Changing a nanobody against a YgiT-type zinc finger protein

The target is a YgiT-type zinc finger protein from Bacillales: MLLAERQKKQRVETPCRCGSNASLQIGTVEHLVGKSQILIHNIPHYYCSFCGRKSYDINMKVTPFLKIAYKRGLKEFDWNQKDSLL

The starting nanobody, numbered sequentially along its chain: QVQLQESGGGLVQPGGSLRLSCAASGDISDNYNWGWYRQAPGHQRELVAVKRVGGPTAYTESVKGRFTISRDNARKMVYLQMNSLKPEDTAVYYCNALSISIHDGDGPSYDYWGQGTQVTVSS

Co-folded model of the target and the binder:
């Protein structure tokens, strides 16, 4: 399987800065926006089981939804229902 | 903002020991994975040891049994005890704090780095 082909779609692994690989998973990711913690449930993300680094695919635009959630004082939301925030 | 300052590097003979220290300051109220990385000339920076929140401490294979990472939460210090040092351990060693949360949007987990401390192991 070719990394270039996977880069046009969501990749199952991506290199981690620690030298290992991060694997694609779906789960809850904590975000800190200012002093507020916001949990996003059911969100695809990469997780490195060696160092613990988390990241998103470059094509995922999470920030706009975090800003809306922050403005409304929400402490969590489900990624599969994110469009209901718009 | 987190600031990290390493100390304790130096020149040591093969088989010797050093203890690196990392003083952390600033806004450290968040939970962090505390780690040590190293970079030798011409090589990529590599993870040496990490204390993960909610997970086991991890070491790169080449240092297992020789290096020990530890933390003093009260003094806001992270240590790397390095025993049985080898010439291959020669590198600049960096303290790292990796947030378990993603900060301010779409980027990867935030981390903070010290300036590094040189460890030289030579006969």
């Amino acid at each position: 399987m070719l990394l270039a082909e996977r880069q046009k779609k969501q990749r199952v692994e991506t290199p981690c800065r620690c030298g290992s690989n991060a694997s694609l998973q779906i789960g809850t990711v904590e975000h800190l926006v200012g002093k507020s913690q916001i949990l996003i449930h059911n969100i695809p993300h990469y997780y490195c089981s060696f160092c613990g680094r988390k990241s998103y695919d470059i094509n995922m635009k999470v920030t706009p939804f975090l800003k809306i959630a922050y403005k409304r004082g929400l402490k969590e939301f489900d990624w599969n229902q994110k469009d209901s925030l718009l | 903002q987190v600031q990290l300052q390493e100390s304790g590097g130096g020149l040591v003979q093969p088989g010797g020991s050093l203890r690196l220290s990392c003083a952390a300051s600033g806004d450290i109220s968040d939970n962090y994975n505390w780690g040590w990385y190293r970079q030798a000339p011409g090589h990529q920076r590599e993870l040496v040891a990490v204390k993960r929140v909610g997970g086991p401490t991890a070491y790169t294979e080449s240092v297992k049994g020789r290096f020990t990472i530890s933390r003093d939460n009260a003094r806001k210090m992270v240590y790397l005890q390095m025993n049985s040092l080898k010439p291959e351990d020669t590198a600049v060693y960096y303290c790292n704090a990796l947030s378990i949360s993603i900060h301010d949007g779409d980027g990867p987990s935030y981390d903070y780095w010290g300036q590094g401390t040189q460890v030289t192991v030579s006969s």

Every structure and binding outcome here is a computed prediction, not a measurement.

Candidate 1. The starting design is our incumbent. Its Gly105 grazes the target's His31, Tyr56, Thr63 and Leu66, its Ser109 hydrogen-bonds to target Arg53 and Lys54, and its Asp111 forms a salt bridge with that arginine. Would you expect G105N, S109R and D111I together to destabilise the complex? Result: Yes, severely, in the prediction. No reliable pose emerges. Losing the salt bridge may contribute, but we cannot separate the changes.

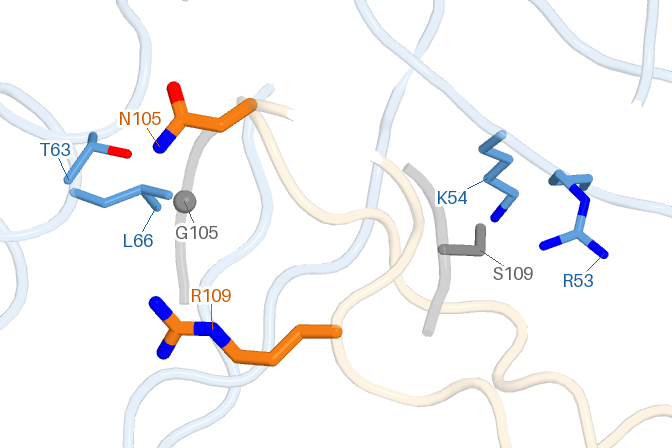
S109R and G105N overlaid on the incumbent's pose near target Arg53, Lys54, Thr63 and Leu66, with old side chains gray, new ones orange and target residues blue. Here and below, any dashes link polar atoms that lie close in one sampled model; some don't hold up in repeat predictions, and the text doesn't count them.

Candidate 2. The binder's Asp106 lies against target Lys61, Val62 and Thr63, hydrogen-bonding to the latter two. Up, down or flat: what does D106N do to predicted binding? Result: Flat, so the incumbent stays. Asparagine keeps those bonds and adds one to the backbone of target Met60, suggesting that the negative charge is dispensable.

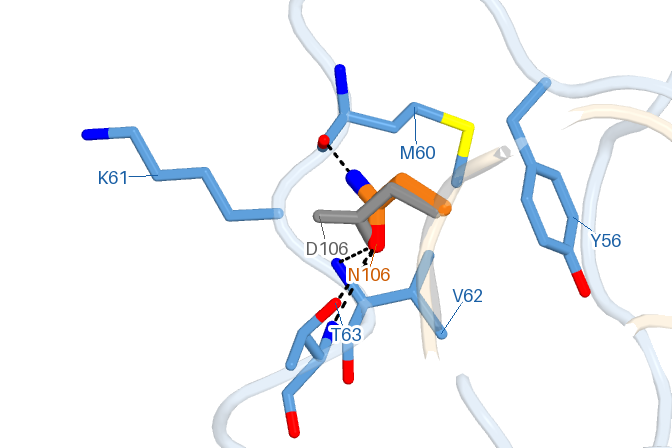
D106N beside target Met60, Lys61, Val62 and Thr63.

Candidate 3. Arg52, in the binder's CDR2 loop, hydrogen-bonds to the backbone of target Ser49 and Phe50. Does R52L compromise binding relative to the incumbent? Result: Yes, predicted binding falls sharply, and the pose becomes uncertain. Leucine's side chain cannot donate hydrogen bonds, so it probably removes an anchor on this target loop.

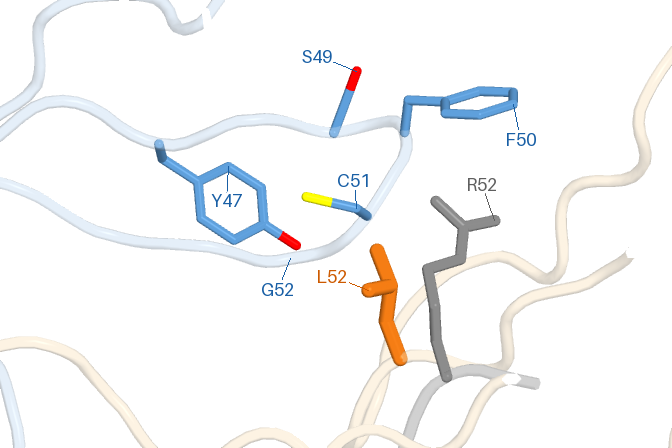
R52L beside target Ser49, Phe50 and Cys51.

Candidate 4. In the binder's CDR3 loop, Leu98 rests on target Cys51, Gly52 and Arg53, Pro108 brushes target Lys54 and Ser55, and Ser109 bonds to target Arg53 and Lys54. Suppose we might order L98G with P108I and S109G: better or worse than the incumbent? Result: Far worse, by prediction, with no dependable pose. The glycines could sacrifice contacts and loosen the loop, though no single change can be blamed.

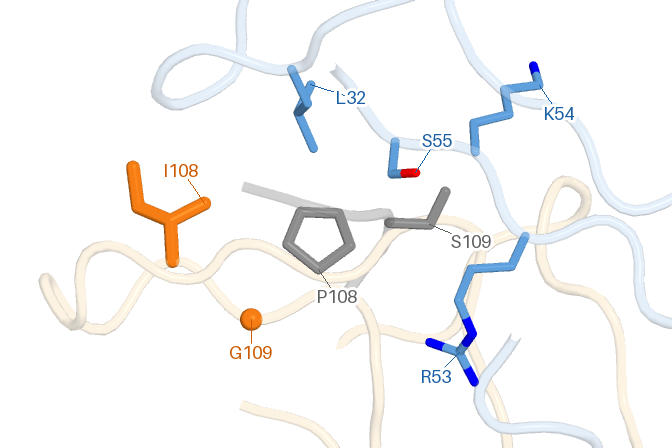
P108I and S109G overlaid on the incumbent's pose near target Arg53, Lys54 and Ser55.

Candidate 5. The binder's Gly105 makes only glancing contacts, including with the target helix at Thr63 and Leu66. Would G105D strengthen the grip? Result: No, the modelled grip weakens. Aspartate packs against target Thr63, and binder Tyr37 gains a hydrogen bond to target Arg53. These gains do not explain the decline; perhaps the loop needs glycine's freedom to turn.

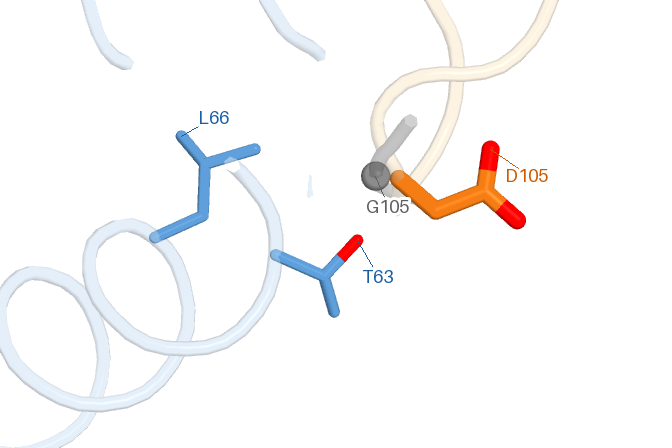
G105D beside target Thr63 and Leu66.

Candidate 6. The binder's Ser109 pairs backbones with target Lys54, bonds to that backbone through its hydroxyl, and lies against target Arg53. Would you expect S109R alone to destabilise the complex? Result: Yes, the complex is likely much less stable, and no convincing pose appears. A long, positive side chain probably fits badly beside these positive target residues. This change could by itself account for candidate 1.

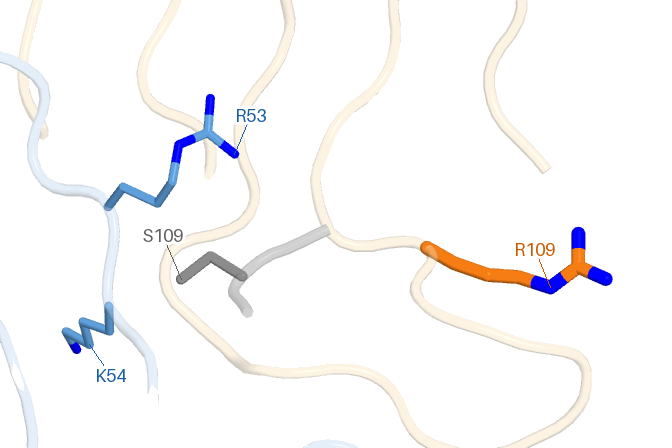
S109R overlaid on the incumbent's pose near target Arg53 and Lys54.

Candidate 7. The binder's Ser101 hydrogen-bonds to target Glu30 and packs against both it and Leu32. Up, down or flat for S101G? Result: Far down, in the prediction, without a trustworthy pose. Glycine removes the side-chain contact and may make this stretch too flexible to line up with the target strand.

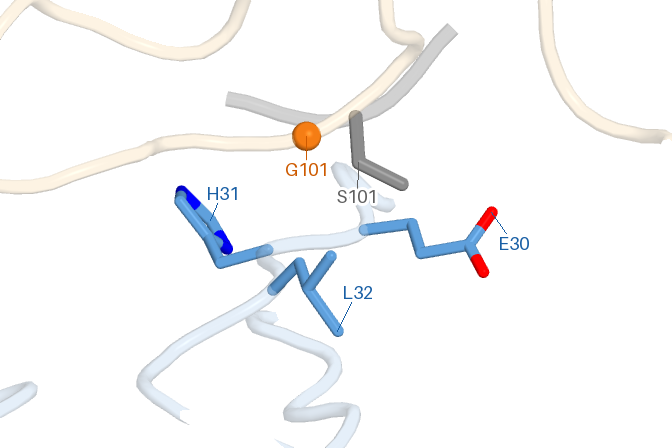
S101G beside target Glu30, His31 and Leu32.

Candidate 8. The binder's Ile100 hydrogen-bonds to target Lys54 through its backbone only. Does I100N compromise binding relative to the incumbent? Result: No, it is a predicted improvement and becomes the incumbent. Asparagine keeps the backbone bond and adds a side-chain bond to that lysine. A short amide seems to suit this charged neighbourhood, even though binder Asn33 and Arg52 lose bonds to target Cys51 and Phe50, respectively.

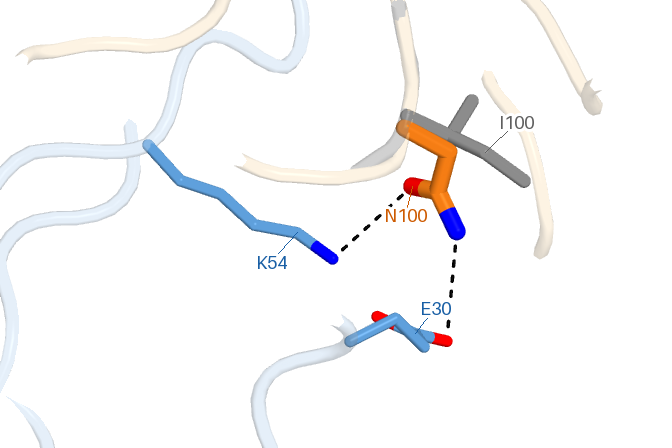
I100N beside target Glu30 and Lys54.

Candidate 9. Return to the binder's Ser109, bonded to target Arg53 and Lys54. If we order S109N, should we expect better or worse binding? Result: Worse; predicted binding drops. Asparagine bonds to the backbone of target Gly52 and Lys54, but binder Leu98 loses its packing on target Cys51, and binder Ile102 on target Lys54. Even modest extra bulk here may displace the neighbours.

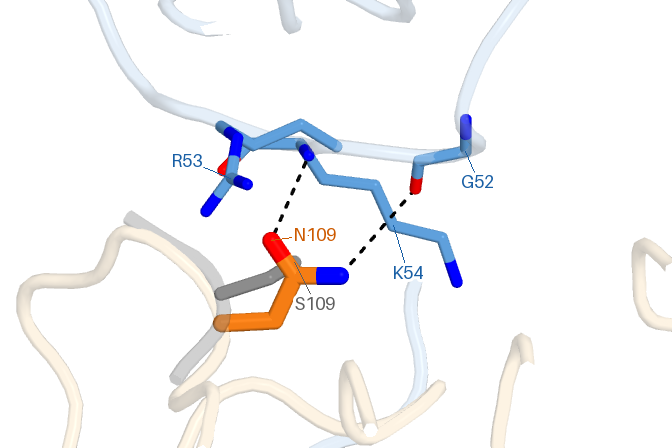
S109N beside target Gly52, Arg53 and Lys54.

Candidate 10. The binder's Arg52 now bonds to target Ser49 and packs on Cys51, its His103 rests on target Leu32, and its Gly105 skims target His31, Thr63 and Leu66. Would R52V, H103W and G105H strengthen the grip? Result: No, the computed grip is far weaker and the pose unresolved. Earlier single replacements at binder positions 52 and 105 both hurt, making either a suspect; the tryptophan's effect is unknown.

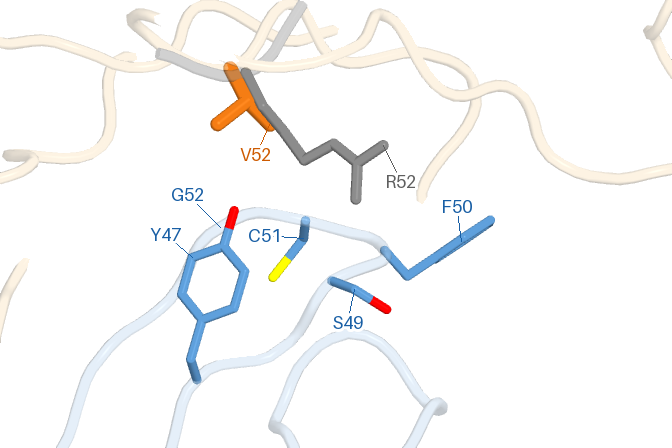
R52V beside target Ser49, Phe50 and Cys51.

Candidate 11. The binder's Ser101 packs on target Glu30 and Leu32, its Gly107 has no lasting contact, and its Pro108 rests on target Ser55. Would you expect S101H, G107K and P108E to destabilise the complex? Result: No, the complex is likely stabilised, and all three changes enter the incumbent. His101 retains the packing. Lys107 pairs backbones with target Tyr56 and bonds to the backbone of target Ile58 and Met60. Glu108 keeps the serine contact and forms a salt bridge with target Arg17. These polar links plausibly help, but the credit belongs to the group.

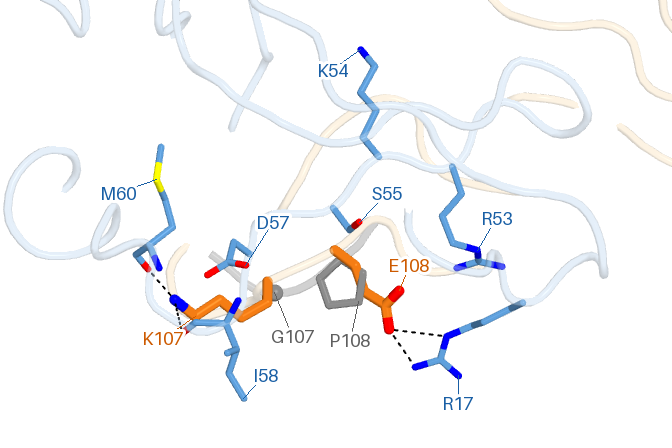
G107K and P108E beside target Arg17, Ser55, Ile58 and Met60.

Candidate 12. The binder's Val50 lightly touches target Phe50 and Cys51, while its Asp104 pairs backbones with target Leu32 and packs on Val33. Up, down or flat for V50A with D104I? Result: Up, as modelled, giving a new incumbent. Ala50 remains peripheral. Ile104 keeps the old contacts and reaches target Thr63, Leu66 and Lys67, while binder His101 gains a bond to target Gln37. A hydrophobic side chain probably suits the space between strand and helix, although neither change is tested alone.

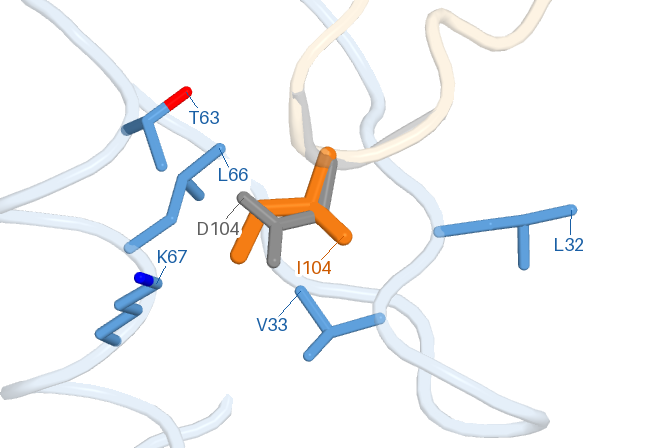
D104I beside target Leu32, Val33, Thr63, Leu66 and Lys67.

Candidate 13. The binder's His101 lies along target Glu30 to Leu32 and bonds to Gln37, its Ile104 spans target Val33 and the helix, and its Asp111 pairs with target Arg53. Do H101V, I104V and D111G compromise binding relative to the incumbent? Result: Yes, heavily, in the prediction. Val101 loses target Gln37, Val104 no longer reaches target Thr63, and Gly111 gives up the salt bridge. Each loss could contribute.

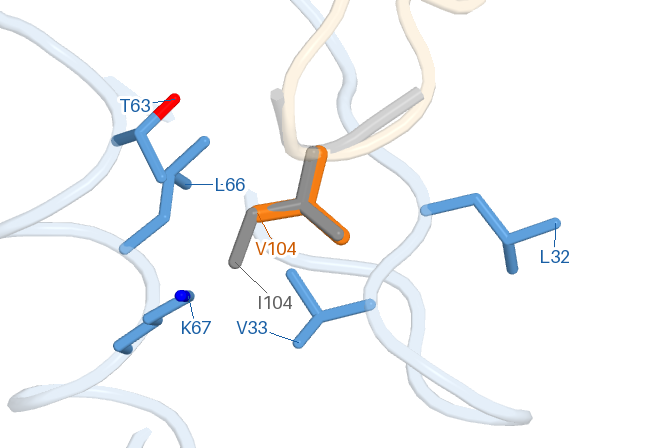
I104V beside target Val33, Thr63, Leu66 and Lys67.

Candidate 14. The binder's Tyr59 grazes target Phe50, and its Asn100 now bonds to target Glu30 and Lys54. Its Ile102 nestles among target Val29, His31, Lys54 and Tyr56. Would an order for Y59M, N100E and I102W buy us better or worse binding? Result: Far worse, by prediction, with no credible pose. Glutamate might repel target Glu30, or tryptophan might overfill the isoleucine's site; this combination cannot tell us which matters.

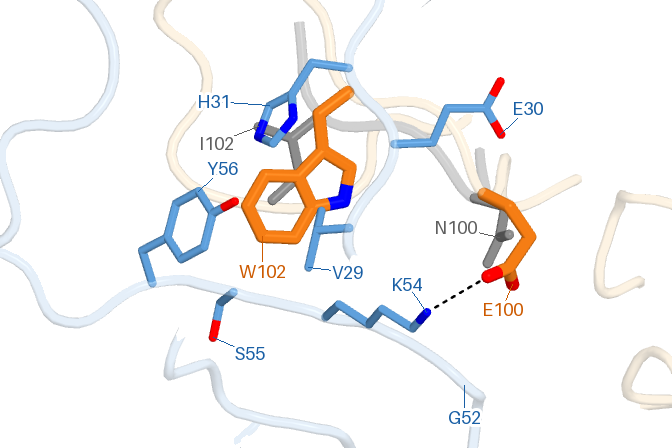
I102W and N100E beside target Val29, Glu30, His31, Lys54 and Tyr56.

Candidate 15. The binder's Glu108 forms a salt bridge with target Arg17 and packs on Ser55. Would E108W strengthen the grip? Result: No, the predicted grip weakens. Tryptophan keeps the serine contact but loses the salt bridge, and binder His101 slips off target His31 and Leu32. Charge pairing appears more useful here than a large aromatic surface.

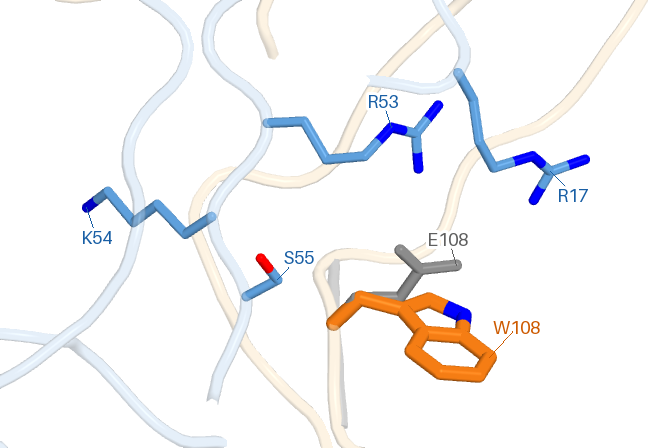
E108W beside target Arg17 and Ser55.

Candidate 16. The binder's His101 contacts target Glu30 to Leu32 and Gln37, and its Ile102 packs on target Val29, His31, Lys54 and Tyr56. Would you expect H101M with I102E to destabilise the complex? Result: Yes, the predicted loss is large. Met101 keeps only packing on target Leu32 and Gln37. Glu102 preserves its backbone pairing but loses target Lys54 and Tyr56. Charge in this partly hydrophobic site is a plausible cost, though the methionine may share the blame.

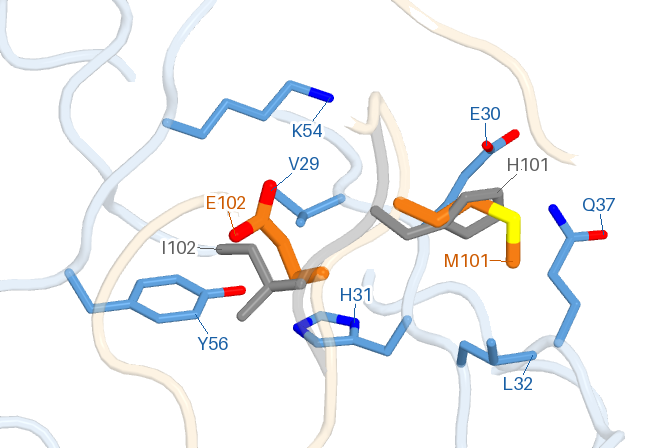
I102E and H101M beside target Val29, His31, Leu32, Gln37, Lys54 and Tyr56.

Candidate 17. The binder's Arg52 bonds to target Ser49, its Lys107 to target Tyr56, Ile58 and Met60, and its Glu108 pairs with target Arg17. Up, down or flat for R52Y, K107W and E108Y? Result: Steeply down, in the prediction, and no pose is secure. Aromatic rings probably cannot reproduce the polar links these charged side chains make, but their separate costs are unknown.

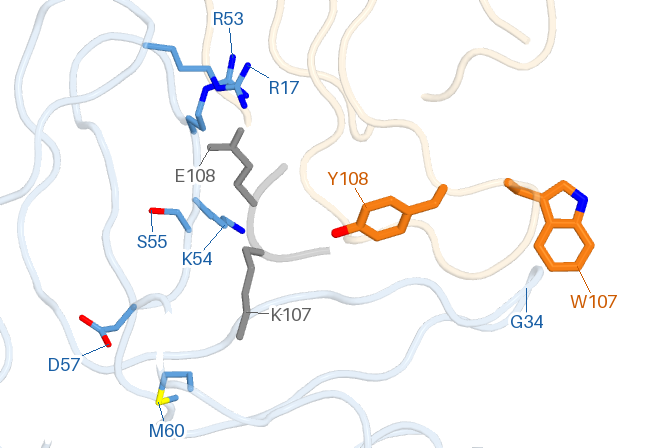
K107W and E108Y overlaid on the incumbent's pose near target Arg17, Ser55 and Met60.

Candidate 18. The binder's Asn100 bonds to target Glu30 and Lys54, and its Ile104 packs on target Val33, Thr63, Leu66 and Lys67. Do N100Q and I104W compromise binding relative to the incumbent? Result: Yes, predicted binding declines. Trp104 touches the same partners as isoleucine, whereas Gln100 loses the hydrogen bonds. The longer amide may be misplaced, though the tryptophan's bulk could also be responsible.

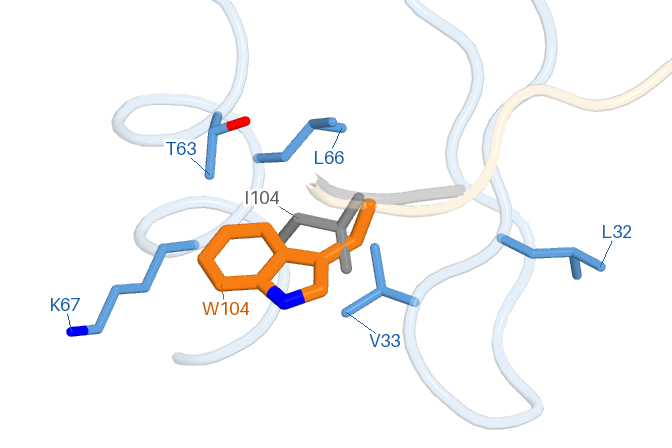
I104W beside target Leu32, Val33, Thr63, Leu66 and Lys67.

The best design overall is candidate 12, carrying V50A, I100N, S101H, D104I, G107K and P108E. It is predicted to bind far better than the start, with a confidently modelled interface: QVQLQESGGGLVQPGGSLRLSCAASGDISDNYNWGWYRQAPGHQRELVAAKRVGGPTAYTESVKGRFTISRDNARKMVYLQMNSLKPEDTAVYYCNALSNHIHIGDKESYDYWGQGTQVTVSS

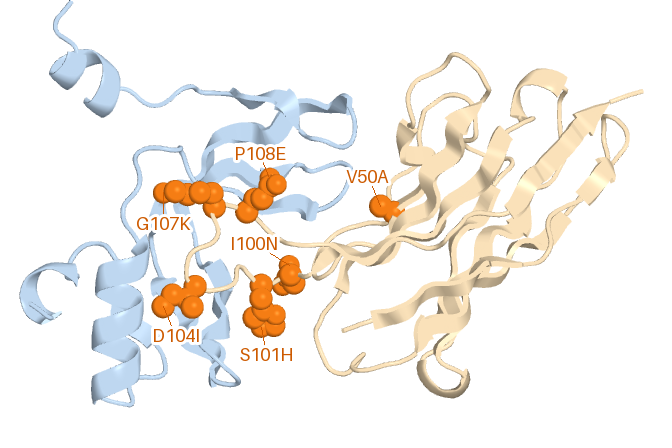
The final complex, with the target pale blue, the binder pale orange and the changed side chains as orange spheres.

So what does this target want? The predictions favor a CDR3 that pairs backbones with it, through binder positions 102 and 104 along target Glu30 to Leu32, and 107 and 109 along target Lys54 to Tyr56. Around that scaffold they favor a short amide at binder position 100 for target Glu30 and Lys54, a small serine at 109, and acids at 108 and 111 for target Arg17 and Arg53. Isoleucines at binder positions 102 and 104, His101 and Lys107 complete the fit, although these and Asp111 are judged only in combinations.

On the neighbouring surface, the models favor keeping binder Arg52 bonded to the backbone of target Ser49. Binder Tyr37, Leu47, Ala58 and Leu98 supply packing around target Cys18 and Phe50 to Arg53.

Binder position 106 accepts either aspartate or asparagine. The clearest things to avoid, by prediction, are leucine at binder position 52, glycine at 101, aspartate in place of Gly105, tryptophan at 108, and larger side chains at 109.